# Nanobody mutations against a Chloroflexaceae response regulator receiver

Target sequence: MADSDILLIEDSPSQALNFRLMLERAGYQVQVAPDGLTGWRTARTQLPRMILLDIDLPALDGFQVLSRLKRDQQTRNIPVVMLTHRDRIDSVQRALDLGANDYLFKDDVPYELLNVVSQILALSGQE

Starting nanobody, numbered sequentially rather than by an antibody scheme: QVQLVESGGGLVQPGGSLRLSCVASGFTLDDSRVNWFRQAPGKEREFVAGVSFLTNILYYADSVKGRFTVSRDDAKNTVYLQMNSLKPEDTGVYYCKRTEAFSGEVLWGQGTQVTVSS

Folding the sequences together gives this model.
């Protein structure tokens, strides 16, 4: 079993702390990467059970990170859920076309994140 | 005018079944995330079940897994919640919430009452 269940790639320290606490209270082990490049390197070395990936990242944006993860043999089977603000037009279709497993708007996180995480981890355990 | 309308609630004995409907008017649900929430008296609204955007991944709260089934009928512009093996703790007002895939725009229904009592 990996040292972390979830890799959270999020550049906002306050949002990262908020999401991490929510997930840790639910019993998940969470690692945070503050940018896309660090996130991609961490995914390759730690091989988390799943990734929560912010689209709006410095250096490599979230779509670039997603593309790299899904092209890399070591990481392409790690499920990815994208997170974004509502002001991103057409982002859902693009994320799913690049291989994301789901997509969640940040305003919905308080209501939906834990159920999304639980189901995604359950599905990845079956494969 | 755009709206979501829930229906199918009612009074039922423990162990019974109900099927709730969430019907969209004035827009299509095709690409939307649609979730069911419920609110028991004196409690906060909680997630029950839902269907993801485009991929049709189905999500269930632990308290309803194996008893409730969510489904979508795009031809009828409707999402259903089939509730089996109902328990008194399932009592509450059930709401559907739609989140639009491209804009993230949220719309709530008015709710339908479900009461489970012997």
């Amino acid at each position: 079993m990996a040292d972390s269940d979830i890799l959270l790639i999020e550049d906002s320290p306050s949002q990262a702390l908020n999401f991490r606490l929510m997930l840790e209270r639910a019993g998940y082990q969470v690692q945070v990467a503050p940018d896309g490049l660090t996130g991609w390197r961490t995914a390759r070395t730690q091989l988390p059970r799943m990734i929560l990936l912010d689209i709006d990242l410095p250096a490599l944006d979230g779509f670039q990170v997603l593309s790299r993860l899904k092209r890399d043999q070591q990481t392409r089977n790690i499920p990815v859920v994208m997170l974004t603000h509502r002001d991103r037009i057409d982002s859902v279709q693009r994320a799913l076309d690049l291989g994301a497993n789901d997509y969640l708007f940040k305003d919905d996180v308080p209501y939906e994140l834990l159920n999304v995480v639980s189901q995604i981890l359950a599905l990845s355990g079956q494969e | 005018q755009v709206q979501l309308v829930e229906s199918g609630g009612g009074l039922v004995q423990p162990g019974g079944s109900l099927r709730l409907s969430c019907v969209a008017s004035g827009f299509t649900l095709d690409d939307s995330r649609v979730n069911w929430f419920r609110q028991a008296p004196g409690k906060e609204r909680e997630f029950v079940a839902g269907v993801s955007f485009l991929t049709n991944i189905l999500y269930y709260a632990d308290s309803v897994k194996g008893r409730f089934t969510v489904s979508r009928d795009d031809a009828k512009n409707t999402v259903y919640l089939q509730m089996n093996s109902l328990k008194p703790e399932d009592t509450g007002v059930y709401y559907c919430k739609r989140t639009e895939a491209f804009s993230g725009e949220v719309l709530w229904g008015q709710g339908t009452q479900v009461t489970v009592s012997s």

All structures and mutation effects here come from computation, not from experiment.

## Step 1: G104->D

Q: What does aspartate do at this CDR3 position?

A: G104->D scores below the starting design, which remains the parent. Neither is placed reliably on the target, so contacts cannot explain the difference.

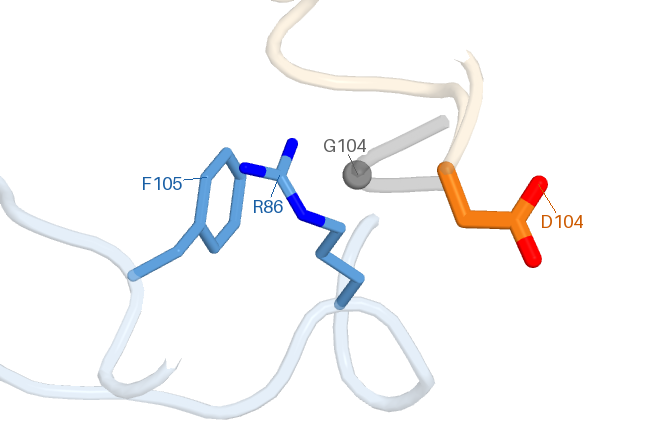
G104->D near target R86 and F105, with the old side chain gray, the new one orange and target residues blue. In every panel, a dashed line is a polar contact in that particular model; some don't hold up in repeat predictions, and the text doesn't count them.

## Step 2: L29->F

Q: How does an aromatic ring fare in CDR1?

A: L29->F scores far above the start and becomes the parent. The nanobody now has a credible pose, yet F29 makes no consistent contact with the target. The effect may be indirect, perhaps through the shape of CDR1.

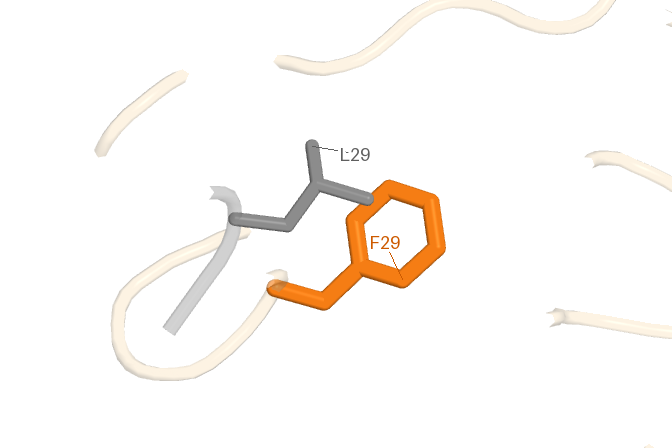
L29->F, with no target residue near enough to draw.

## Step 3: K97->N

Q: What follows from removing this CDR3 charge?

A: With K97->N, predicted affinity falls sharply. K97 forms salt bridges with target D108 and E112, while N97 has no lasting partner. Binder R33 gains contact with target Y103, and binder I57 loses target Q119. The salt bridges apparently outweigh any repulsion from nearby target R86.

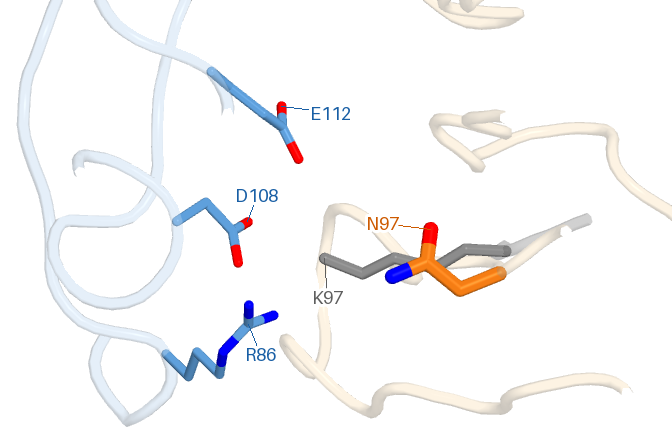
K97->N with target R86, D108 and E112.

## Step 4: G104->Q

Q: How does glutamine compare with glycine here?

A: G104->Q scores far below the parent. The backbone of G104 hydrogen-bonds to target R86, whereas the variant has no reliable placement. Since aspartate also scores lower, the loop may need glycine's small size or flexibility.

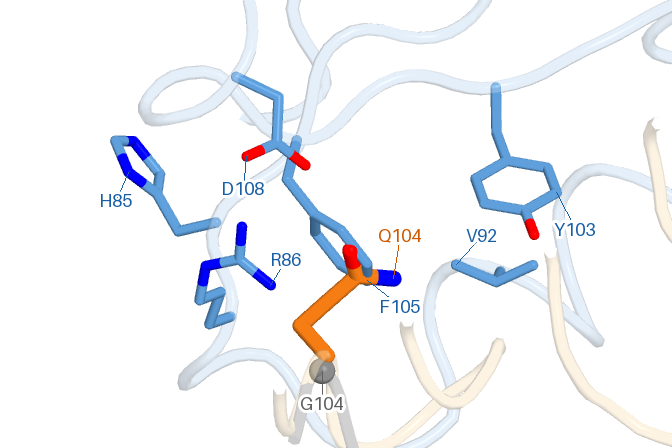
G104->Q laid onto the parent's pose, with target R86, F105 and D108.

## Step 5: A101->F

Q: What happens when CDR3's alanine grows?

A: A101->F is computed to be unfavorable. A101 rests against target Y103. F101, in a different pose, contacts target N101 and I120 and makes a backbone hydrogen bond to that asparagine. The ring probably cannot fit where the methyl group sits.

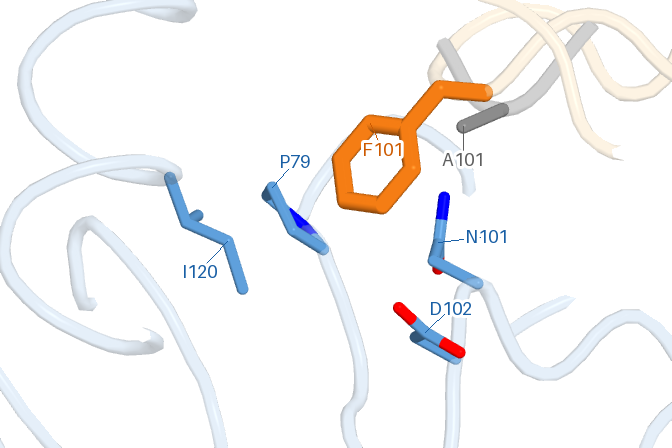
A101->F with target N101 and I120, the parent laid onto the new pose.

## Step 6: Y59->D

Q: What if CDR2's tyrosine becomes an acid?

A: Y59->D is predicted to bind much more weakly. Y59 hydrogen-bonds to target D102 and lies against target V116 and Q119; the variant's pose is uncertain. Aspartate lacks the ring and would probably repel D102.

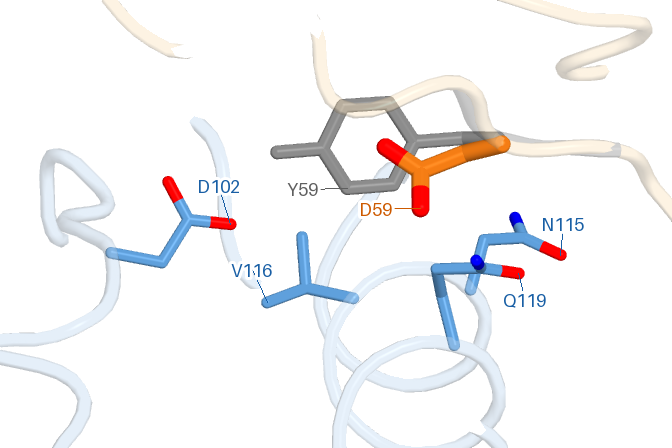
Y59->D laid onto the parent's pose, with target D102, V116 and Q119.

## Step 7: T99->N

Q: How do two small polar residues compare in CDR3?

A: T99->N scores level with the parent, which is retained. T99 leans on target F105, while N99 hydrogen-bonds to target R86 and D108. Binder A101 also loses contact with target Y103. The new bonds seem to roughly offset the lost packing.

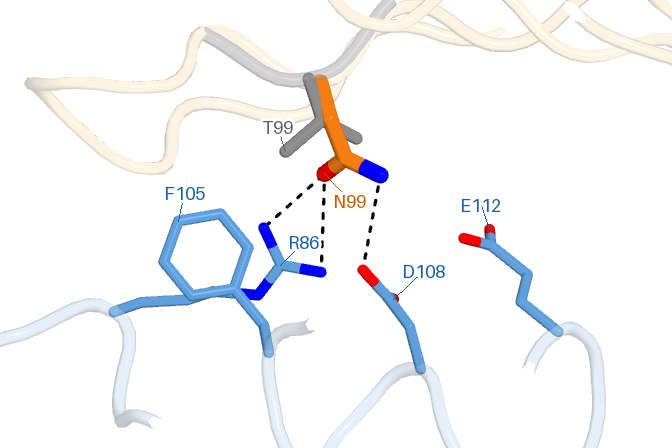
T99->N with target R86, F105 and D108.

## Step 8: K97->N, F102->N, V106->D

Q: What do these CDR3 mutations do together?

A: The combination is computed to be strongly unfavorable, and its pose is unreliable. In the parent, K97 pairs with target D108 and E112, F102 covers target V92 and Q93, and V106 grazes target R86. K97->N is costly alone, so the others cannot be judged.

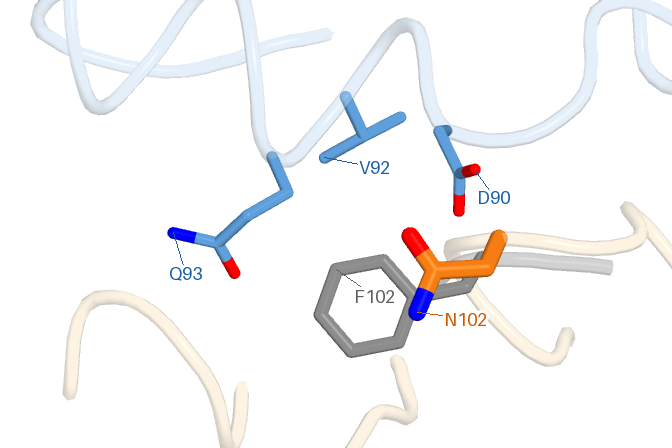
F102->N with target D90, V92 and Q93.

## Step 9: T55->V, I57->S, A101->S

Q: What is the effect of changing CDR2 and CDR3 at once?

A: Predicted affinity falls steeply for the trio, which has no dependable pose. The parent's T55 brushes target L96, N101 and D102, its I57 meets target D102 and Q119, and its A101 meets target Y103. The serines may weaken packing, but no mutation is isolated here.

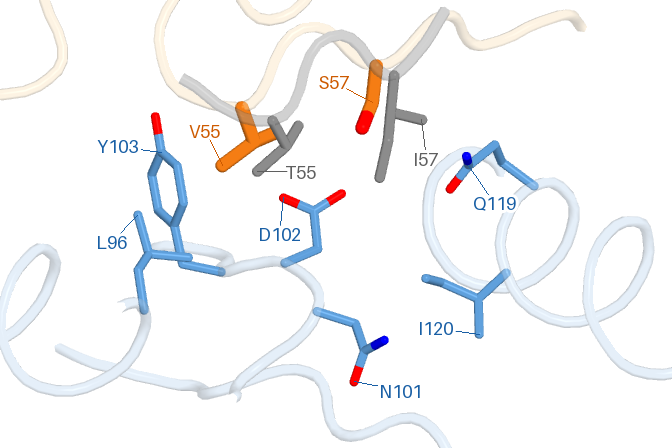
I57->S and T55->V with target L96, D102 and Q119.

## Step 10: I57->W

Q: How does a larger hydrophobe fare in CDR2?

A: I57->W scores far below the parent. Like isoleucine, W57 contacts target D102, but it trades target Q119 for I120, L123 and a hydrogen bond to the backbone of target N101. Binder T55 also settles against target L96. These additions do not explain the drop, though the ring's bulk may strain the fit.

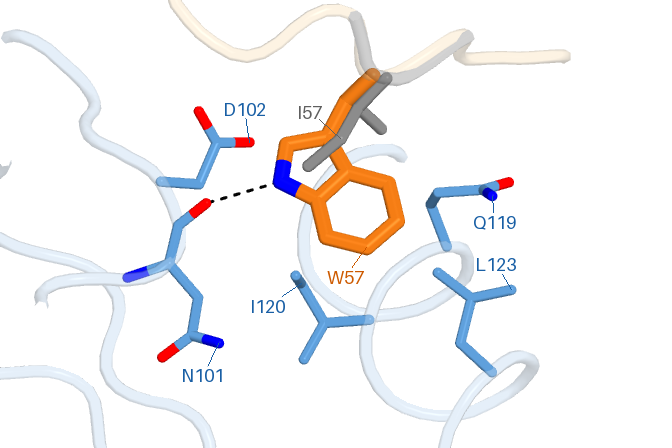
I57->W with target N101, D102, I120 and L123.

## Step 11: R33->I, I57->T, L58->V

Q: What happens with beta-branched residues at these CDR1 and CDR2 positions?

A: This variant is predicted to bind far more weakly and cannot be placed with confidence. The parent's R33 makes a salt bridge with target D102 and a hydrogen bond to the backbone of target Y103, both impossible for an isoleucine side chain. That loss is a plausible cause, but I57, against target D102 and Q119, and L58, skimming Q119, change too.

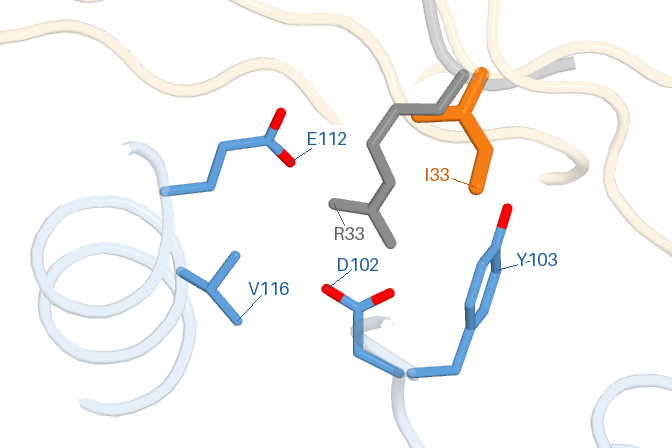
R33->I laid onto the parent's pose, with target D102 and Y103.

## Step 12: T55->V

Q: What does swapping a hydroxyl for a methyl do in CDR2?

A: T55->V scores above the parent and replaces it. Threonine only brushes target L96, N101 and D102, whereas valine sits against L96, probably a better match for that nonpolar side chain. The drop in step 9 therefore likely involves one or both serines.

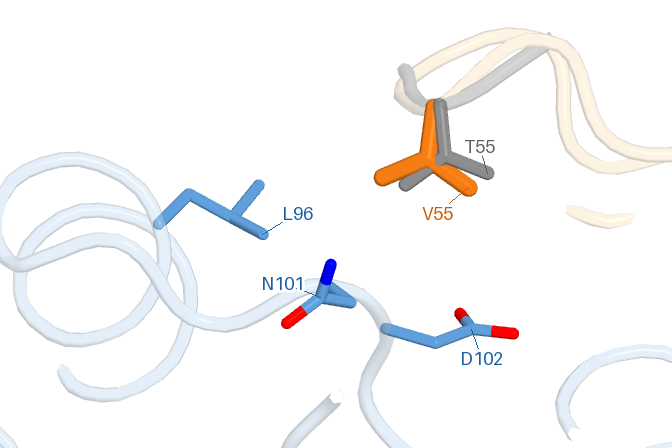
T55->V with target L96, N101 and D102.

## Step 13: D31->N, S52->N, F102->R

Q: How does one mutation in each CDR play out?

A: Predicted affinity rises, making this the new parent. Binder position 31 has no persistent contact either way. S52 grazes target Y103, while N52 hydrogen-bonds to target D102. R102 gives up phenylalanine's hold on target V92 and Q93 and lightly touches target I89 and D90, while binder A101 gains V92. The new bond or the more positive charge may suit this acidic target, but the contributions cannot be separated.

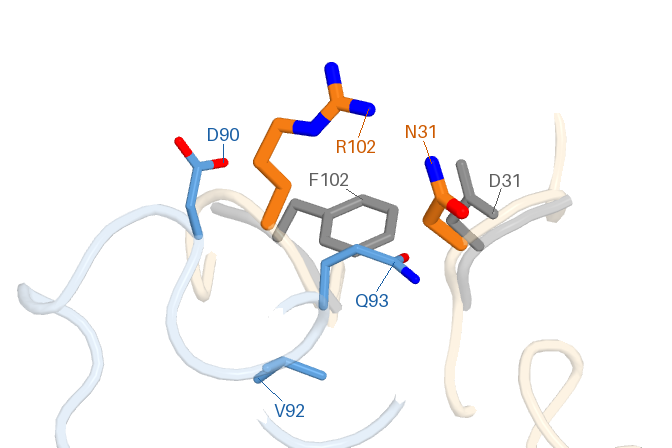
F102->R and D31->N with target D90, V92 and Q93.

## Step 14: V55->K

Q: What does lysine do in place of valine?

A: V55->K is computed to be highly unfavorable. K55 loses target L96 and finds no stable partner. Binder N52 trades its hydrogen bond to target D102 for simple contact, and binder I57 and A101 lose target Q119 and Y103, respectively. Binder F53 gains Y103, and binder R102 forms a backbone bond with target D90. Valine's lead over both threonine and lysine suggests that L96 favors a nonpolar neighbor.

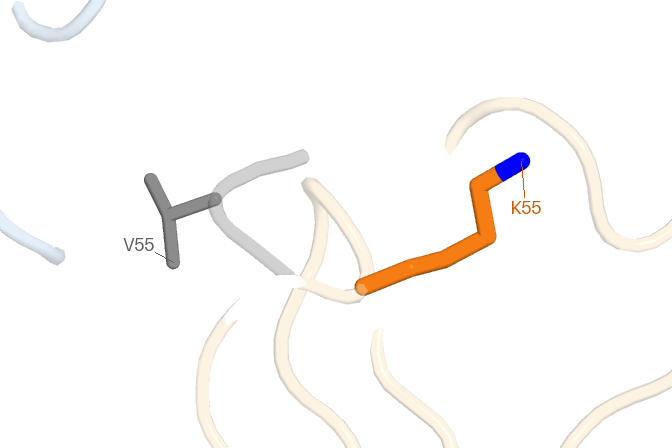
V55->K with the parent laid onto the new pose and no target residue near enough to draw.

## Step 15: N52->K

Q: What about a positive charge facing target D102?

A: N52->K scores far below the parent. K52 replaces the hydrogen bond to D102 with a salt bridge, lies against target Y103 and bonds to its backbone. The pose shifts: binder V55 and I57 gain Y103 and D102, respectively, but binder R33 loses its own bond to Y103, and framework F37 leaves target Y111 and E112. The long lysine may displace R33, costing more than it adds.

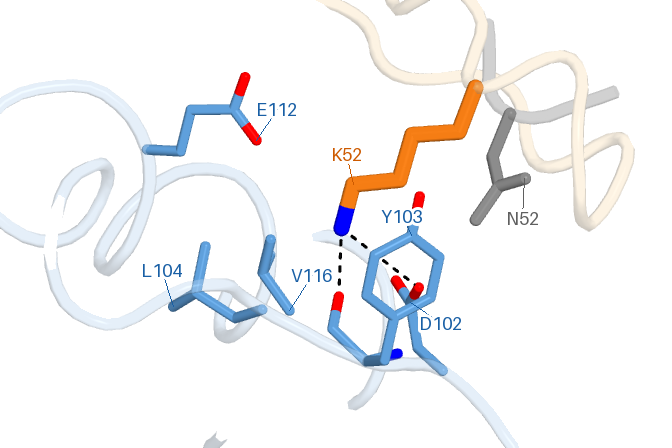
N52->K with target D102, Y103 and E112.

## Step 16: I57->L

Q: How does isoleucine's isomer compare?

A: I57->L leaves predicted affinity essentially unchanged, and the parent stays. I57 contacts target Q119 and L123, while L57 keeps only L123. Given the tryptophan result, a medium-sized aliphatic residue seems to suit this spot.

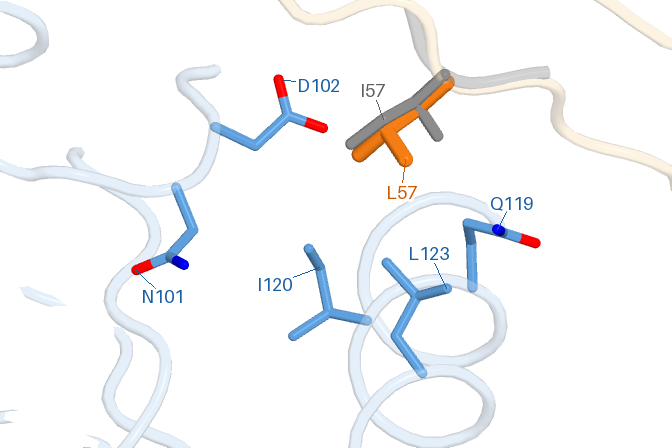
I57->L with target Q119 and L123.

## Step 17: L54->F

Q: What does a ring do at this CDR2 position?

A: With L54->F, predicted affinity falls substantially. Both residues rest on target L96, but binder Y59 loses contact with target N115. That small change hardly explains the drop; the ring may disturb how CDR2 sits.

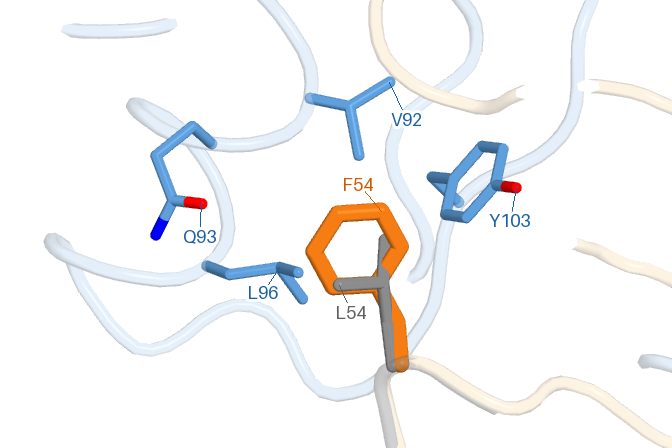
L54->F with target V92, Q93, L96 and Y103.

## What this target wants

The best design comes from step 13 and carries L29->F, D31->N, S52->N, T55->V and F102->R. It scores far above the start, with a confidently predicted interface.

Final sequence: QVQLVESGGGLVQPGGSLRLSCVASGFTFDNSRVNWFRQAPGKEREFVAGVNFLVNILYYADSVKGRFTVSRDDAKNTVYLQMNSLKPEDTGVYYCKRTEARSGEVLWGQGTQVTVSS

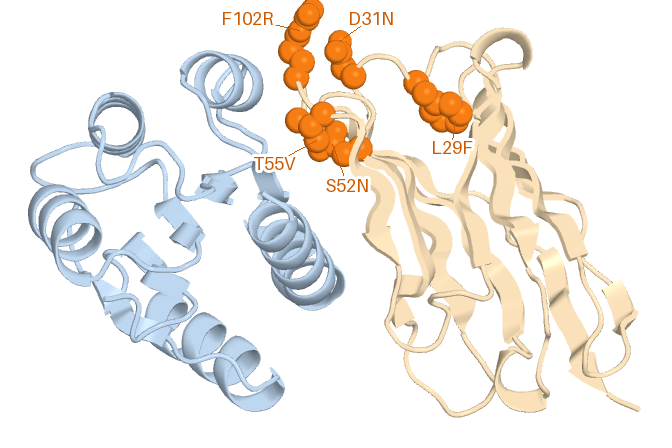
The final complex, with the target pale blue, the binder pale orange and side chains that differ from the start as orange spheres.

The predictions favor a binder whose K97 pairs with target D108 and E112, and whose R33, N52 and Y59 surround target D102, although only K97, N52 and Y59 are probed singly. They favor aliphatic binder residues at 54 and 55 against target L96, and isoleucine or leucine at 57 against target L123. Framework F37 and F47, never mutated here, rest on the target's Y111, E112 and N115.

In CDR3, they favor threonine or asparagine at 99, a small residue at 101 beside target V92 and Y103, and glycine at 104 beside target R86. F29 in CDR1 is strongly favored despite lying outside the interface.

They disfavor larger rings at binder positions 54, 57 and 101, lysine at 52 or 55, aspartate at 59, and losing K97 or G104. Added contacts tend not to pay when they disturb the existing fit.